# Substitutions in a minibinder against a bacterial DUF3168 domain-containing protein

The target is a bacterial DUF3168 domain-containing protein.

Target sequence: MSAYQTLKTVLENILPEGWGFKGYEPIDETPDAVTLTMKVRSVTRLPAAPLGGYQVTWVLTITTDLPSRESADPTLFDDLIDFLSVLDTDPSLSWLGWSNAEKVAAGEEFERLAYDITLITTTTKEEA

Starting binder sequence: SKSREELIREGLRALEEAKRDGALVAPHGGNILRVAASEDHIFNITLDPDDKVLEIKIKKIKR

Co-folded model of the target and the binder:
Amino acid sequence: MSAYQTLKTVLENILPEGWGFKGYEPIDETPDAVTLTMKVRSVTRLPAAPLGGYQVTWVLTITTDLPSRESADPTLFDDLIDFLSVLDTDPSLSWLGWSNAEKVAAGEEFERLAYDITLITTTTKEEA
Amino acid sequence: SKSREELIREGLRALEEAKRDGALVAPHGGNILRVAASEDHIFNITLDPDDKVLEIKIKKIKR
Repeated sequence: MSAYQTLKTVLENILPEGWGFKGYEPIDETPDAVTLTMKVRSVTRLPAAPLGGYQVTWVLTITTDLPSRESADPTLFDDLIDFLSVLDTDPSLSWLGWSNAEKVAAGEEFERLAYDITLITTTTKEEA
Repeated sequence: SKSREELIREGLRALEEAKRDGALVAPHGGNILRVAASEDHIFNITLDPDDKVLEIKIKKIKR
């Protein structure tokens, strides 16, 4: 299983009940529940690492099926904190660091509330 | 349910696949943590600098 698929599996396994998950960034989909998506933002070579060492910066986006309204802001904030708390407290995830969560807007007209969470991982490949 | 020996073999196979496909790794107290997965489990595998397996922690995938 690749590093991409392994991270996807790890995130799916900690996903709060009732949330949707996308292993890619859907452009034209409207979610029917709170949804976590994952994408690669960048890949950087680790110059001091053995051959095949890379630092990968990921973005996890949490978005809501609710429009940006009075009820959506506190609900999605609480959902964000609950998810971040799992990352911080699960001992099996000590290797999975997050650095930042930023409020953004999602949807074709930026009508939905969202948060972008930055993850950083290290990947190695030991081919021959 | 699978025996502990079967789970260990499953974890070691997942580790070998991850080495070829690209493994998630992290420092772990002078050792190396590698994260691998199978269809049914996530394995946190601690290796020493000589690639000797020191510990395998196993988490069942909920589906």

All structures and effects on binding are computational predictions, not measurements.

## 1. Asp21Glu

Computed against the starting design, Asp21Glu is positive for binding. Asp21, in the binder's first helix, lies against target Met1 and hydrogen-bonds to its backbone. Glu21 extends both interactions to Ser2, probably because its extra methylene gives the same charge a longer reach. This variant becomes the current lead.

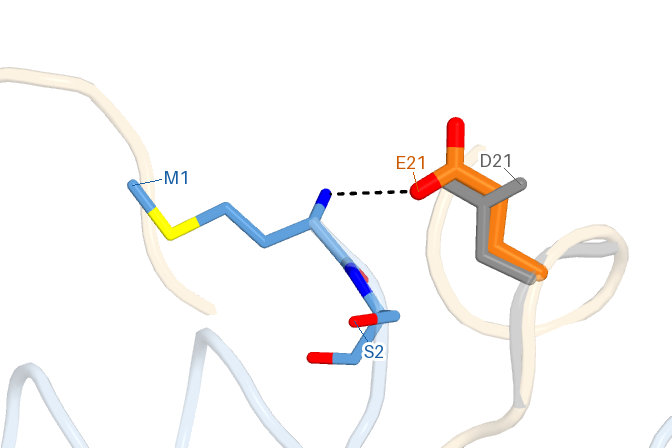
Asp21Glu beside target Met1 and Ser2, with the old side chain gray, the new one orange and target residues blue. These views use one predicted model apiece and draw its polar contacts as dashes; only those that persist from model to model count as bonds in the text.

## 2. Lys57Glu + Lys59Phe

The Lys57Glu + Lys59Phe variant is predicted to bind much worse than the current lead. Both sites lie in binder strand 4. Lys57 has no persistent target contact, whereas Lys59 forms a salt bridge with target Asp90 and a hydrogen bond to Ser92, neither possible for phenylalanine. The variant cannot be placed reliably.

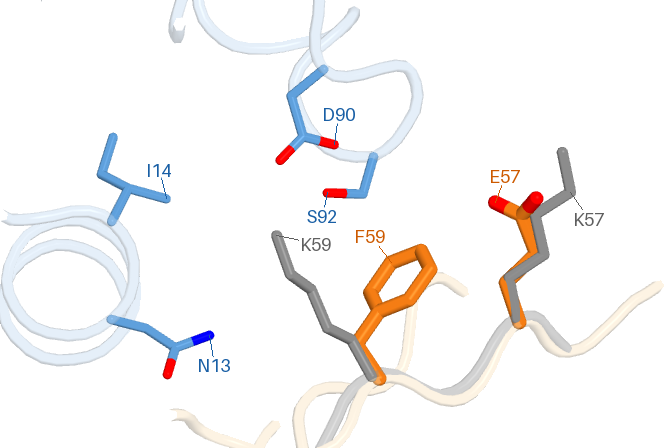
Lys57Glu + Lys59Phe on the lead's pose, near target Asp90 and Ser92.

## 3. Leu24Gln + Lys62Arg

Leu24Gln + Lys62Arg looks like a large step backward in predicted binding. Leu24, in strand 1, nestles among target Ala3, Thr6, Leu7, Trp95 and Thr121, while the backbone of loop residue Lys62 hydrogen-bonds to target Asn13. No dependable binding mode emerges. A polar amide may suit the largely nonpolar pocket poorly, although neither substitution is isolated.

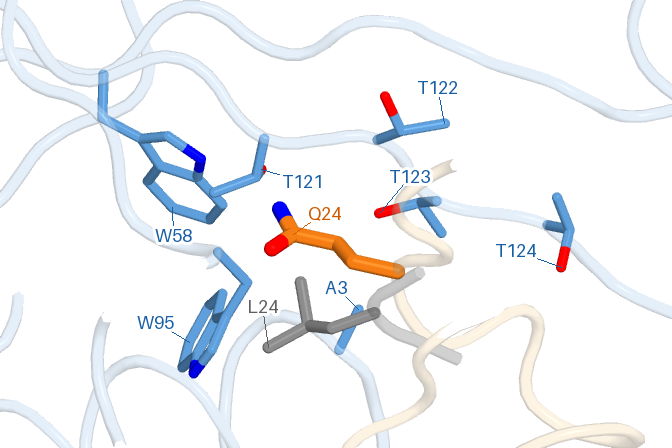
Leu24Gln on the lead's pose, near target Ala3, Trp95 and Thr121.

## 4. Lys19Tyr + Glu21Gln

Relative to the current lead, Lys19Tyr + Glu21Gln is computed to be strongly negative for binding. In helix 1, Tyr19 retains the backbone hydrogen bond and packing with target Glu126, and Gln21 still engages Met1 and Ser2. Both sites lose their charge, but the contacts do not explain the decline.

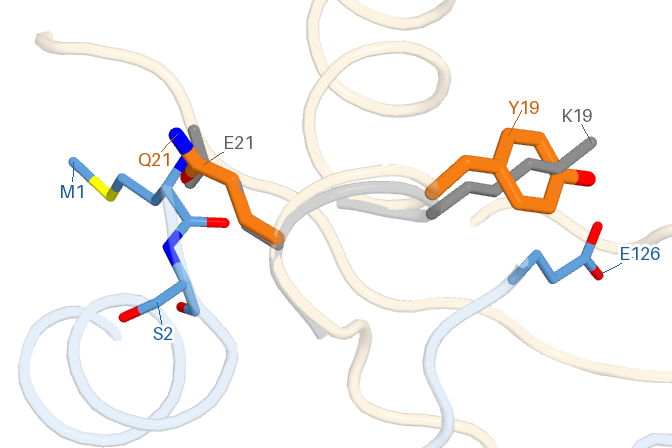
Lys19Tyr + Glu21Gln beside target Met1, Ser2 and Glu126.

## 5. Lys59Phe

The Lys59Phe variant is expected to bind the target far less well. Its position on the target is uncertain even with binder Lys57 intact. Removing the amine that engages target Asp90 and Ser92 plausibly costs more than this particular lead can absorb.

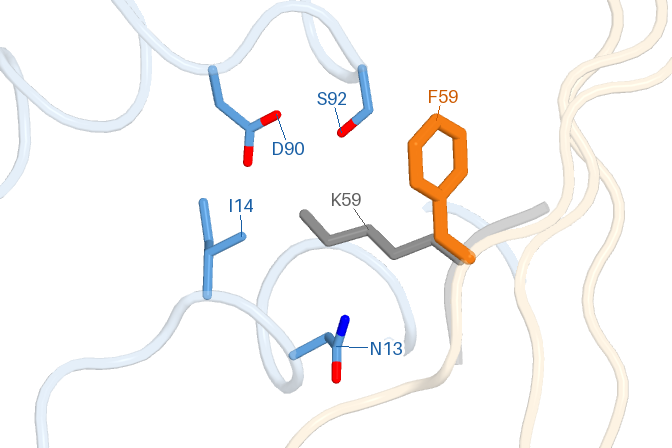
Lys59Phe on the lead's pose, near target Asp90 and Ser92.

## 6. Lys62Phe

Lys62Phe appears to be a major setback for predicted binding, and yields no reliable complex. The lead's hydrogen bond to target Asn13 uses the backbone of this loop residue, which phenylalanine also offers, so that contact alone cannot account for the result.

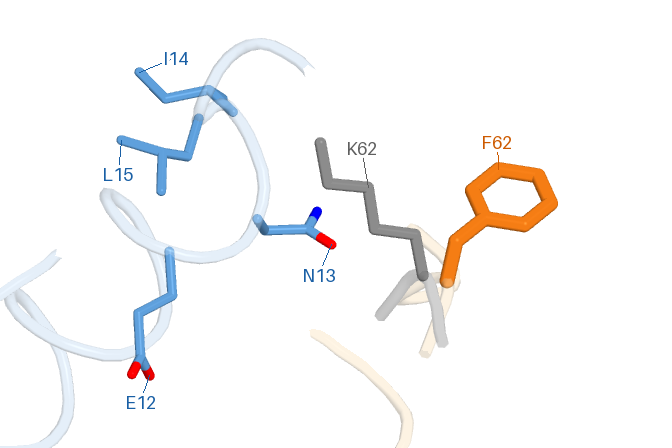
Lys62Phe on the lead's pose, near target Glu12, Asn13, Ile14 and Leu15.

## 7. Leu24Val + Ala26Lys

The computed effect of Leu24Val + Ala26Lys on binding is sharply negative. In strand 1, the shorter Val24 still meets target Ala3 and Trp95 but loses Thr6, Leu7 and Thr121. Lys26 keeps alanine's contact with Trp95 and adds a hydrogen bond to the target Ser94 backbone, while binder Val35 gains Thr6. An underfilled pocket may outweigh these additions.

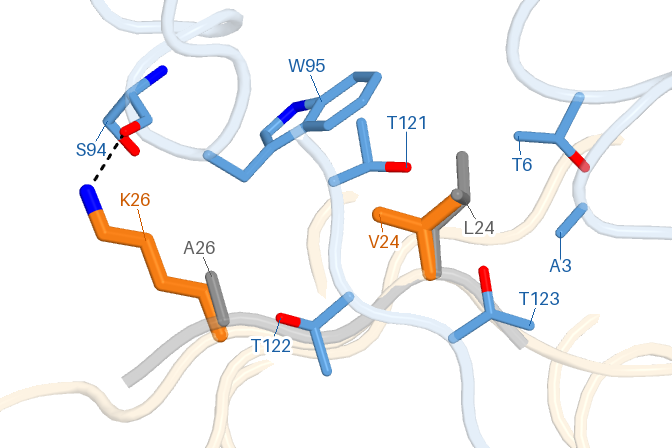
Leu24Val + Ala26Lys beside target Ala3, Thr6, Ser94, Trp95 and Thr121.

## 8. Glu21Asn + Val25Pro

The Glu21Asn + Val25Pro variant is predicted to bind much more weakly, with no well-defined placement. Asparagine shortens the side chain that reaches target Met1 and Ser2. Val25, in strand 1, pairs backbone to backbone with target Thr122, and proline, which lacks an amide hydrogen, could disrupt that pairing.

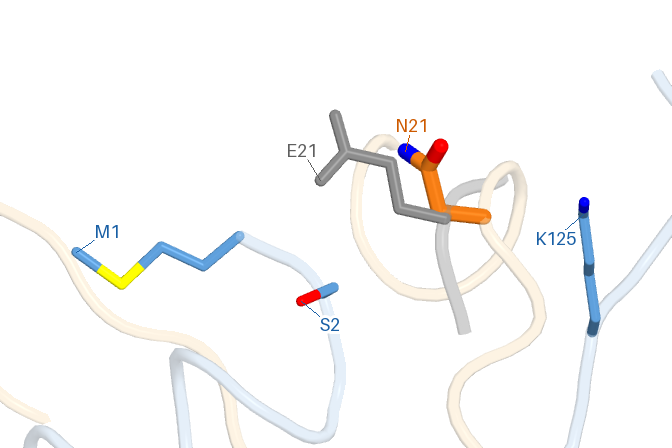
Glu21Asn on the lead's pose, near target Met1, Ser2 and Lys125.

## 9. Thr46Ile

Thr46Ile looks like a substantial loss in modelled binding. The variant docks without confidence, yet Thr46, in strand 3, makes no lasting target contact in the lead. The interface contacts offer no explanation.

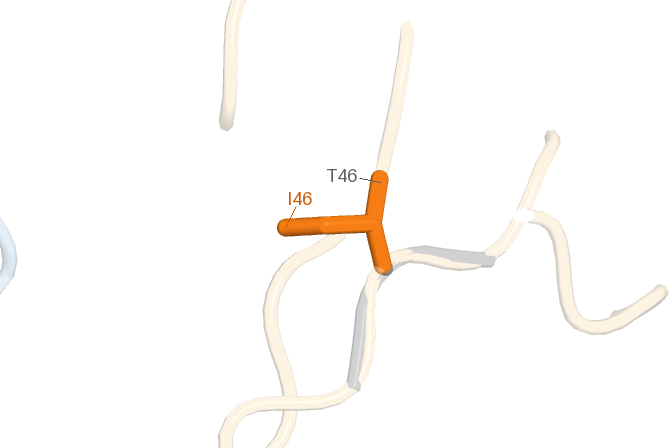
Thr46Ile on the lead's pose, with no target residue close enough to draw.

## 10. Glu17Leu + Leu24Ala

Computed against the current lead, Glu17Leu + Leu24Ala is highly unfavorable for binding, and the arrangement of the complex is unresolved. Glu17, in helix 1, only grazes target Met1. The likelier cause is Leu24Ala, which leaves just a methyl group to fill the pocket beside target Leu7 and Trp95.

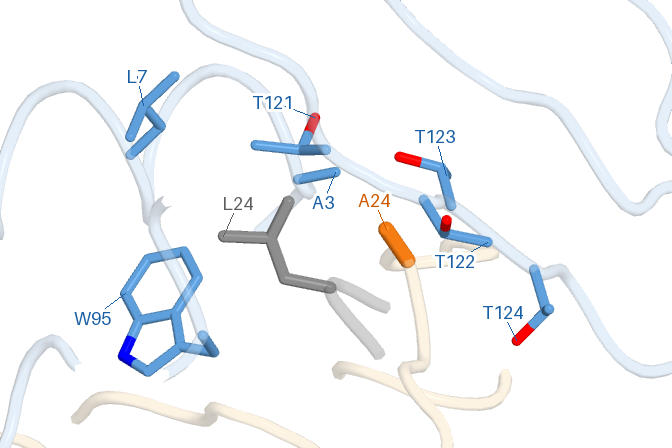
Leu24Ala on the lead's pose, near target Ala3, Leu7, Trp95 and Thr121.

## 11. Glu21Ile + Lys62Ala

The Glu21Ile + Lys62Ala variant is expected to bind far worse and has no trustworthy pose. Isoleucine cannot reproduce the side-chain hydrogen bonds to target Met1 and Ser2, while alanine truncates the loop residue beside target Asn13. Either could contribute.

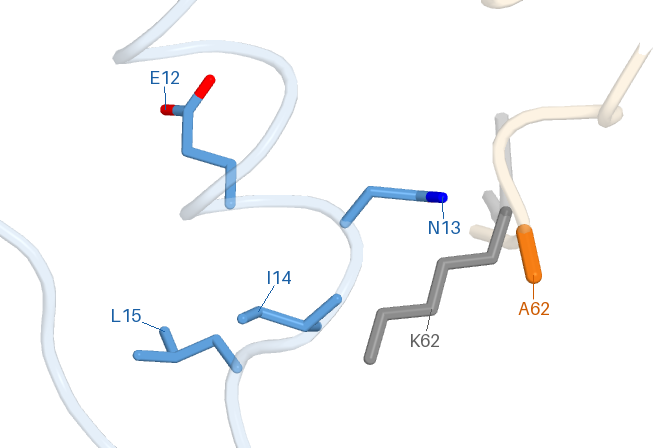
Lys62Ala on the lead's pose, near target Glu12, Asn13, Ile14 and Leu15.

## 12. Val25Leu + Arg34Met

Val25Leu + Arg34Met looks like a marked regression in predicted binding. In the lead, Val25 contacts target Thr122 and Thr124, and Arg34, in strand 2, hydrogen-bonds to Thr124. The binder now shifts, and neither replacement holds a stable contact. Binder Lys19, Leu24 and Ala26 also lose packing with target Glu126, Thr121 and Trp95, respectively, suggesting that the strand edge has loosened.

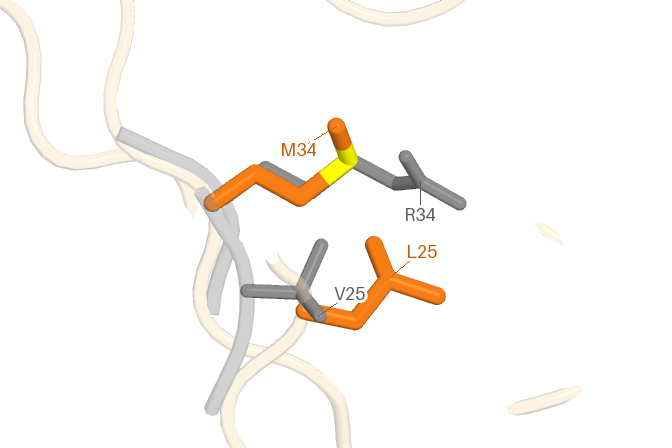
Val25Leu + Arg34Met with the old binder laid onto the new pose and no target residue close enough to draw.

## 13. Ala23Lys + Leu33Trp

For Ala23Lys + Leu33Trp, the computed outcome is strongly negative for binding. Ala23, in strand 1, shares a backbone hydrogen bond with target Thr124, and Leu33, in strand 2, rests against target Trp95. Both replacements are larger and might crowd these sites, but the modelled complex is too uncertain to tell.

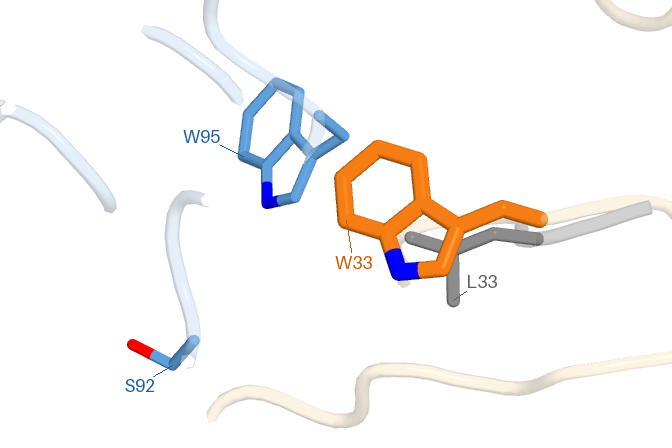
Leu33Trp on the lead's pose, near target Ser92 and Trp95.

## 14. Ala37Ser + Lys62His

The Ala37Ser + Lys62His variant is predicted to bind the target much less well, without a credible docking arrangement. Serine adds polarity where Ala37, in strand 2, touches target Met1, and histidine alters the loop beside target Asn13. Their effects cannot be separated.

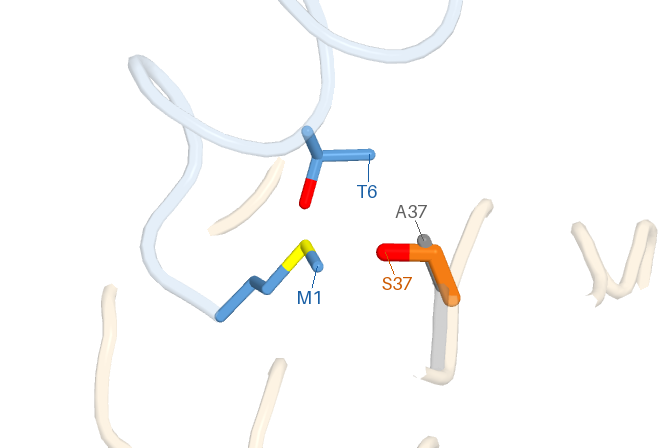
Ala37Ser on the lead's pose, near target Met1 and Thr6.

## 15. Lys19Arg + Glu21Arg

Lys19Arg + Glu21Arg appears to be a large step down in predicted binding, and its placement is unreliable. Arg19 preserves the positive charge near target Glu126. Arg21, however, reverses the charge beside target Met1 and Ser2 and cannot accept hydrogen bonds as glutamate does, making it the more probable cause.

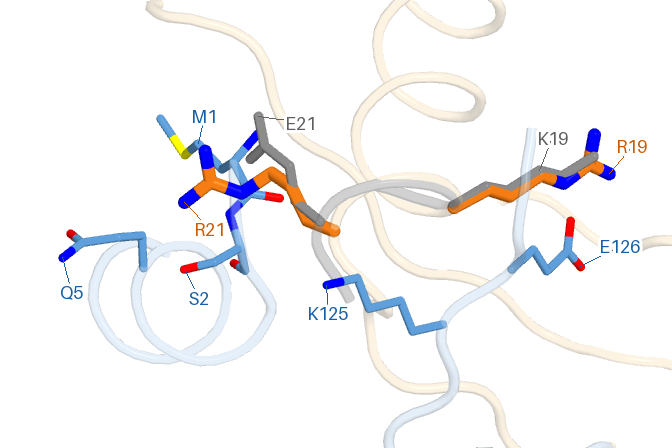
Lys19Arg + Glu21Arg on the lead's pose, near target Met1, Ser2, Lys125 and Glu126.

## 16. Ala26Leu + Ala36Val

Compared with the current lead, Ala26Leu + Ala36Val is computed to be very detrimental to binding. Leu26 contacts target Trp95 as alanine does, and position 36, in strand 2, still only brushes target Thr6. The added bulk gains no new partner, and the contacts leave the loss unexplained.

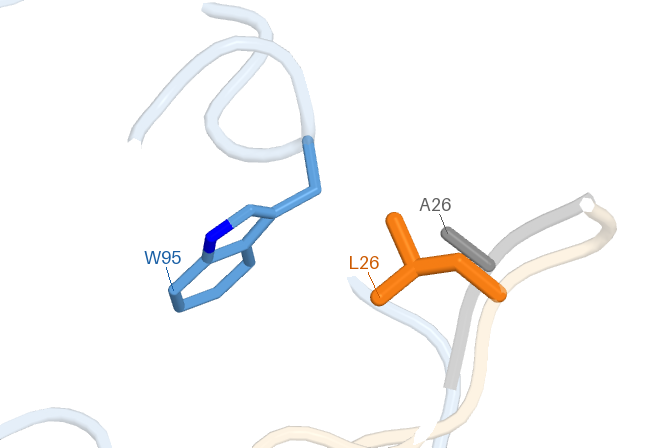
Ala26Leu beside target Trp95.

## 17. Lys19Arg + Lys59Phe

The Lys19Arg + Lys59Phe variant is predicted to bind the target better. Arg19 keeps its backbone hydrogen bond and packing with target Glu126 and adds a salt bridge to it. Phe59 trades lysine's polar bonds to target Asp90 and Ser92 for packing against Pro91 and Ser92. Binder Val35 gains target Thr6, while binder Ala26 and Ile42 lose target Trp95 and Thr9, respectively.

Since Lys59Phe alone fares badly, Arg19 appears to make the difference, perhaps by steadying the complex so that the ring can settle. Whether Phe59 itself helps is untested. Both substitutions join Glu21 in the current lead.

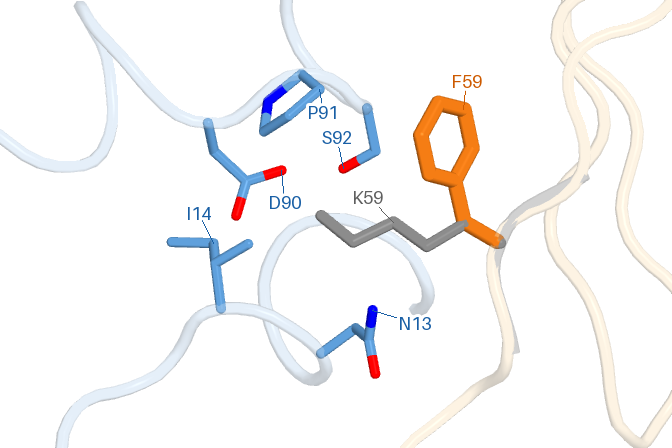
Lys59Phe beside target Asp90, Pro91 and Ser92.

## 18. Glu17Val + Ala36Leu

Glu17Val + Ala36Leu looks like a step backward in predicted binding. The two sites remain marginal to target Met1 and Thr6, respectively. Binder Ala37 gains target Thr9, but binder Glu21 loses its packing with Met1 and its interactions with Ser2. This looser hold on the target's N-terminus may explain why the lead remains ahead.

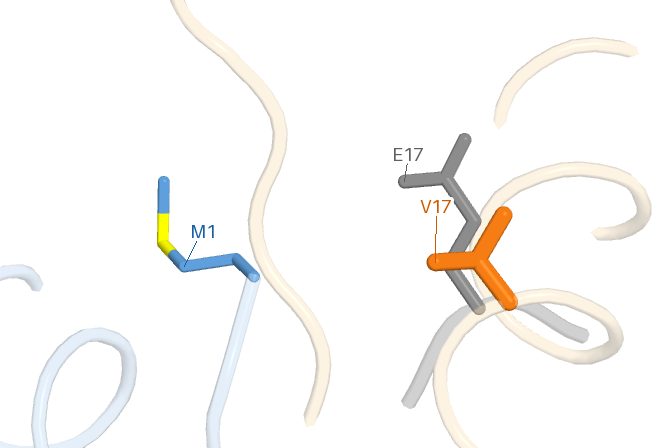
Glu17Val beside target Met1.

## 19. Val25Tyr + Arg34Met

Computed against the current lead, Val25Tyr + Arg34Met is positive for binding. Tyr25 preserves valine's backbone pairing and packing with target Thr122, extends across Thr123, Thr124 and Leu51, and hydrogen-bonds to the backbone of Leu51 and Gly52. Met34 gives up arginine's hydrogen bond to Thr124 and lies against Leu51.

Tyrosine's ring and hydroxyl seem suited to bridging this target strand and loop. Met34 also occurs in the unfavorable Leu25 variant, which points toward tyrosine, but those variants derive from different leads. Both substitutions are retained.

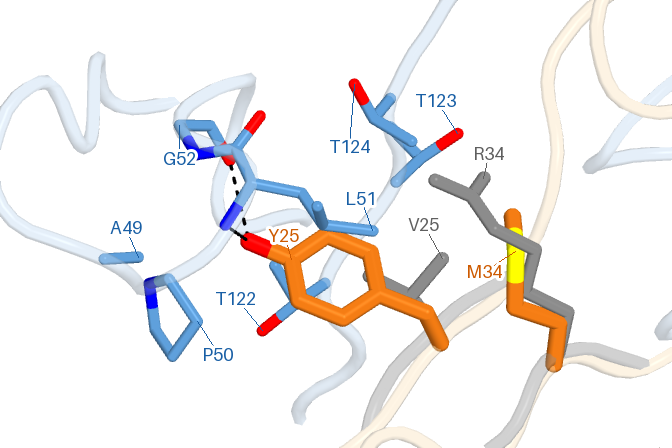
Val25Tyr + Arg34Met beside target Pro50, Leu51, Gly52, Thr122, Thr123 and Thr124.

## Final design and target preferences

The best design overall carries Lys19Arg + Asp21Glu + Val25Tyr + Arg34Met + Lys59Phe. It is predicted to bind far better than the starting design, with a confidently modelled interface.

Final binder sequence: SKSREELIREGLRALEEARREGALYAPHGGNILMVAASEDHIFNITLDPDDKVLEIKIFKIKR

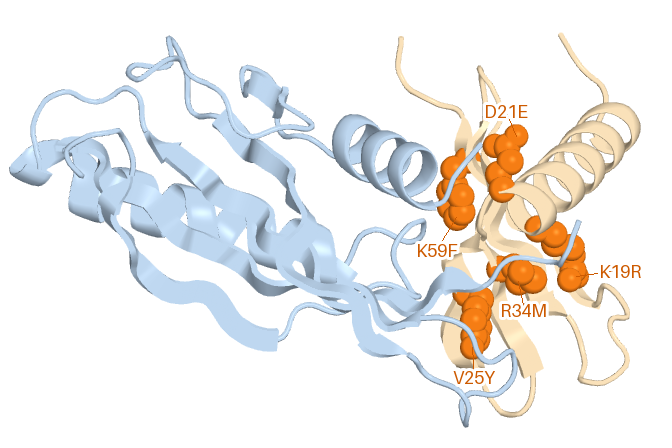
The final complex, with the target pale blue, the binder pale orange and side chains that differ from the start as orange spheres.

The predictions favor a binder strand that pairs with target Thr122 through Thr124, using the backbone of Ala23 and Tyr25. Binder Leu24 fills the largely nonpolar pocket by target Leu7 and Trp95, with Leu33 and Val35 also covering Trp95. Binder Tyr25, Met34 and Ile32 supply aromatic and aliphatic surfaces for the target's Pro50–Gly52 loop, and binder Ile42 meets the helix at Thr9, Val10 and Asn13.

At the edges, the models prefer glutamate at binder position 21 for target Met1 and Ser2, and arginine at 19 beside target Glu126, although that salt bridge is not evident in the final complex. Phenylalanine at 59 suits target Pro91 and Ser92 only in designs that also carry Arg19.

The predictions argue against a smaller or polar residue at binder position 24, proline at 25, loss of the acidic group at 21, added bulk at 26 or 36, and replacement of Lys62 or Thr46. Most of these cautions rest on paired substitutions, so the individual contributions remain uncertain.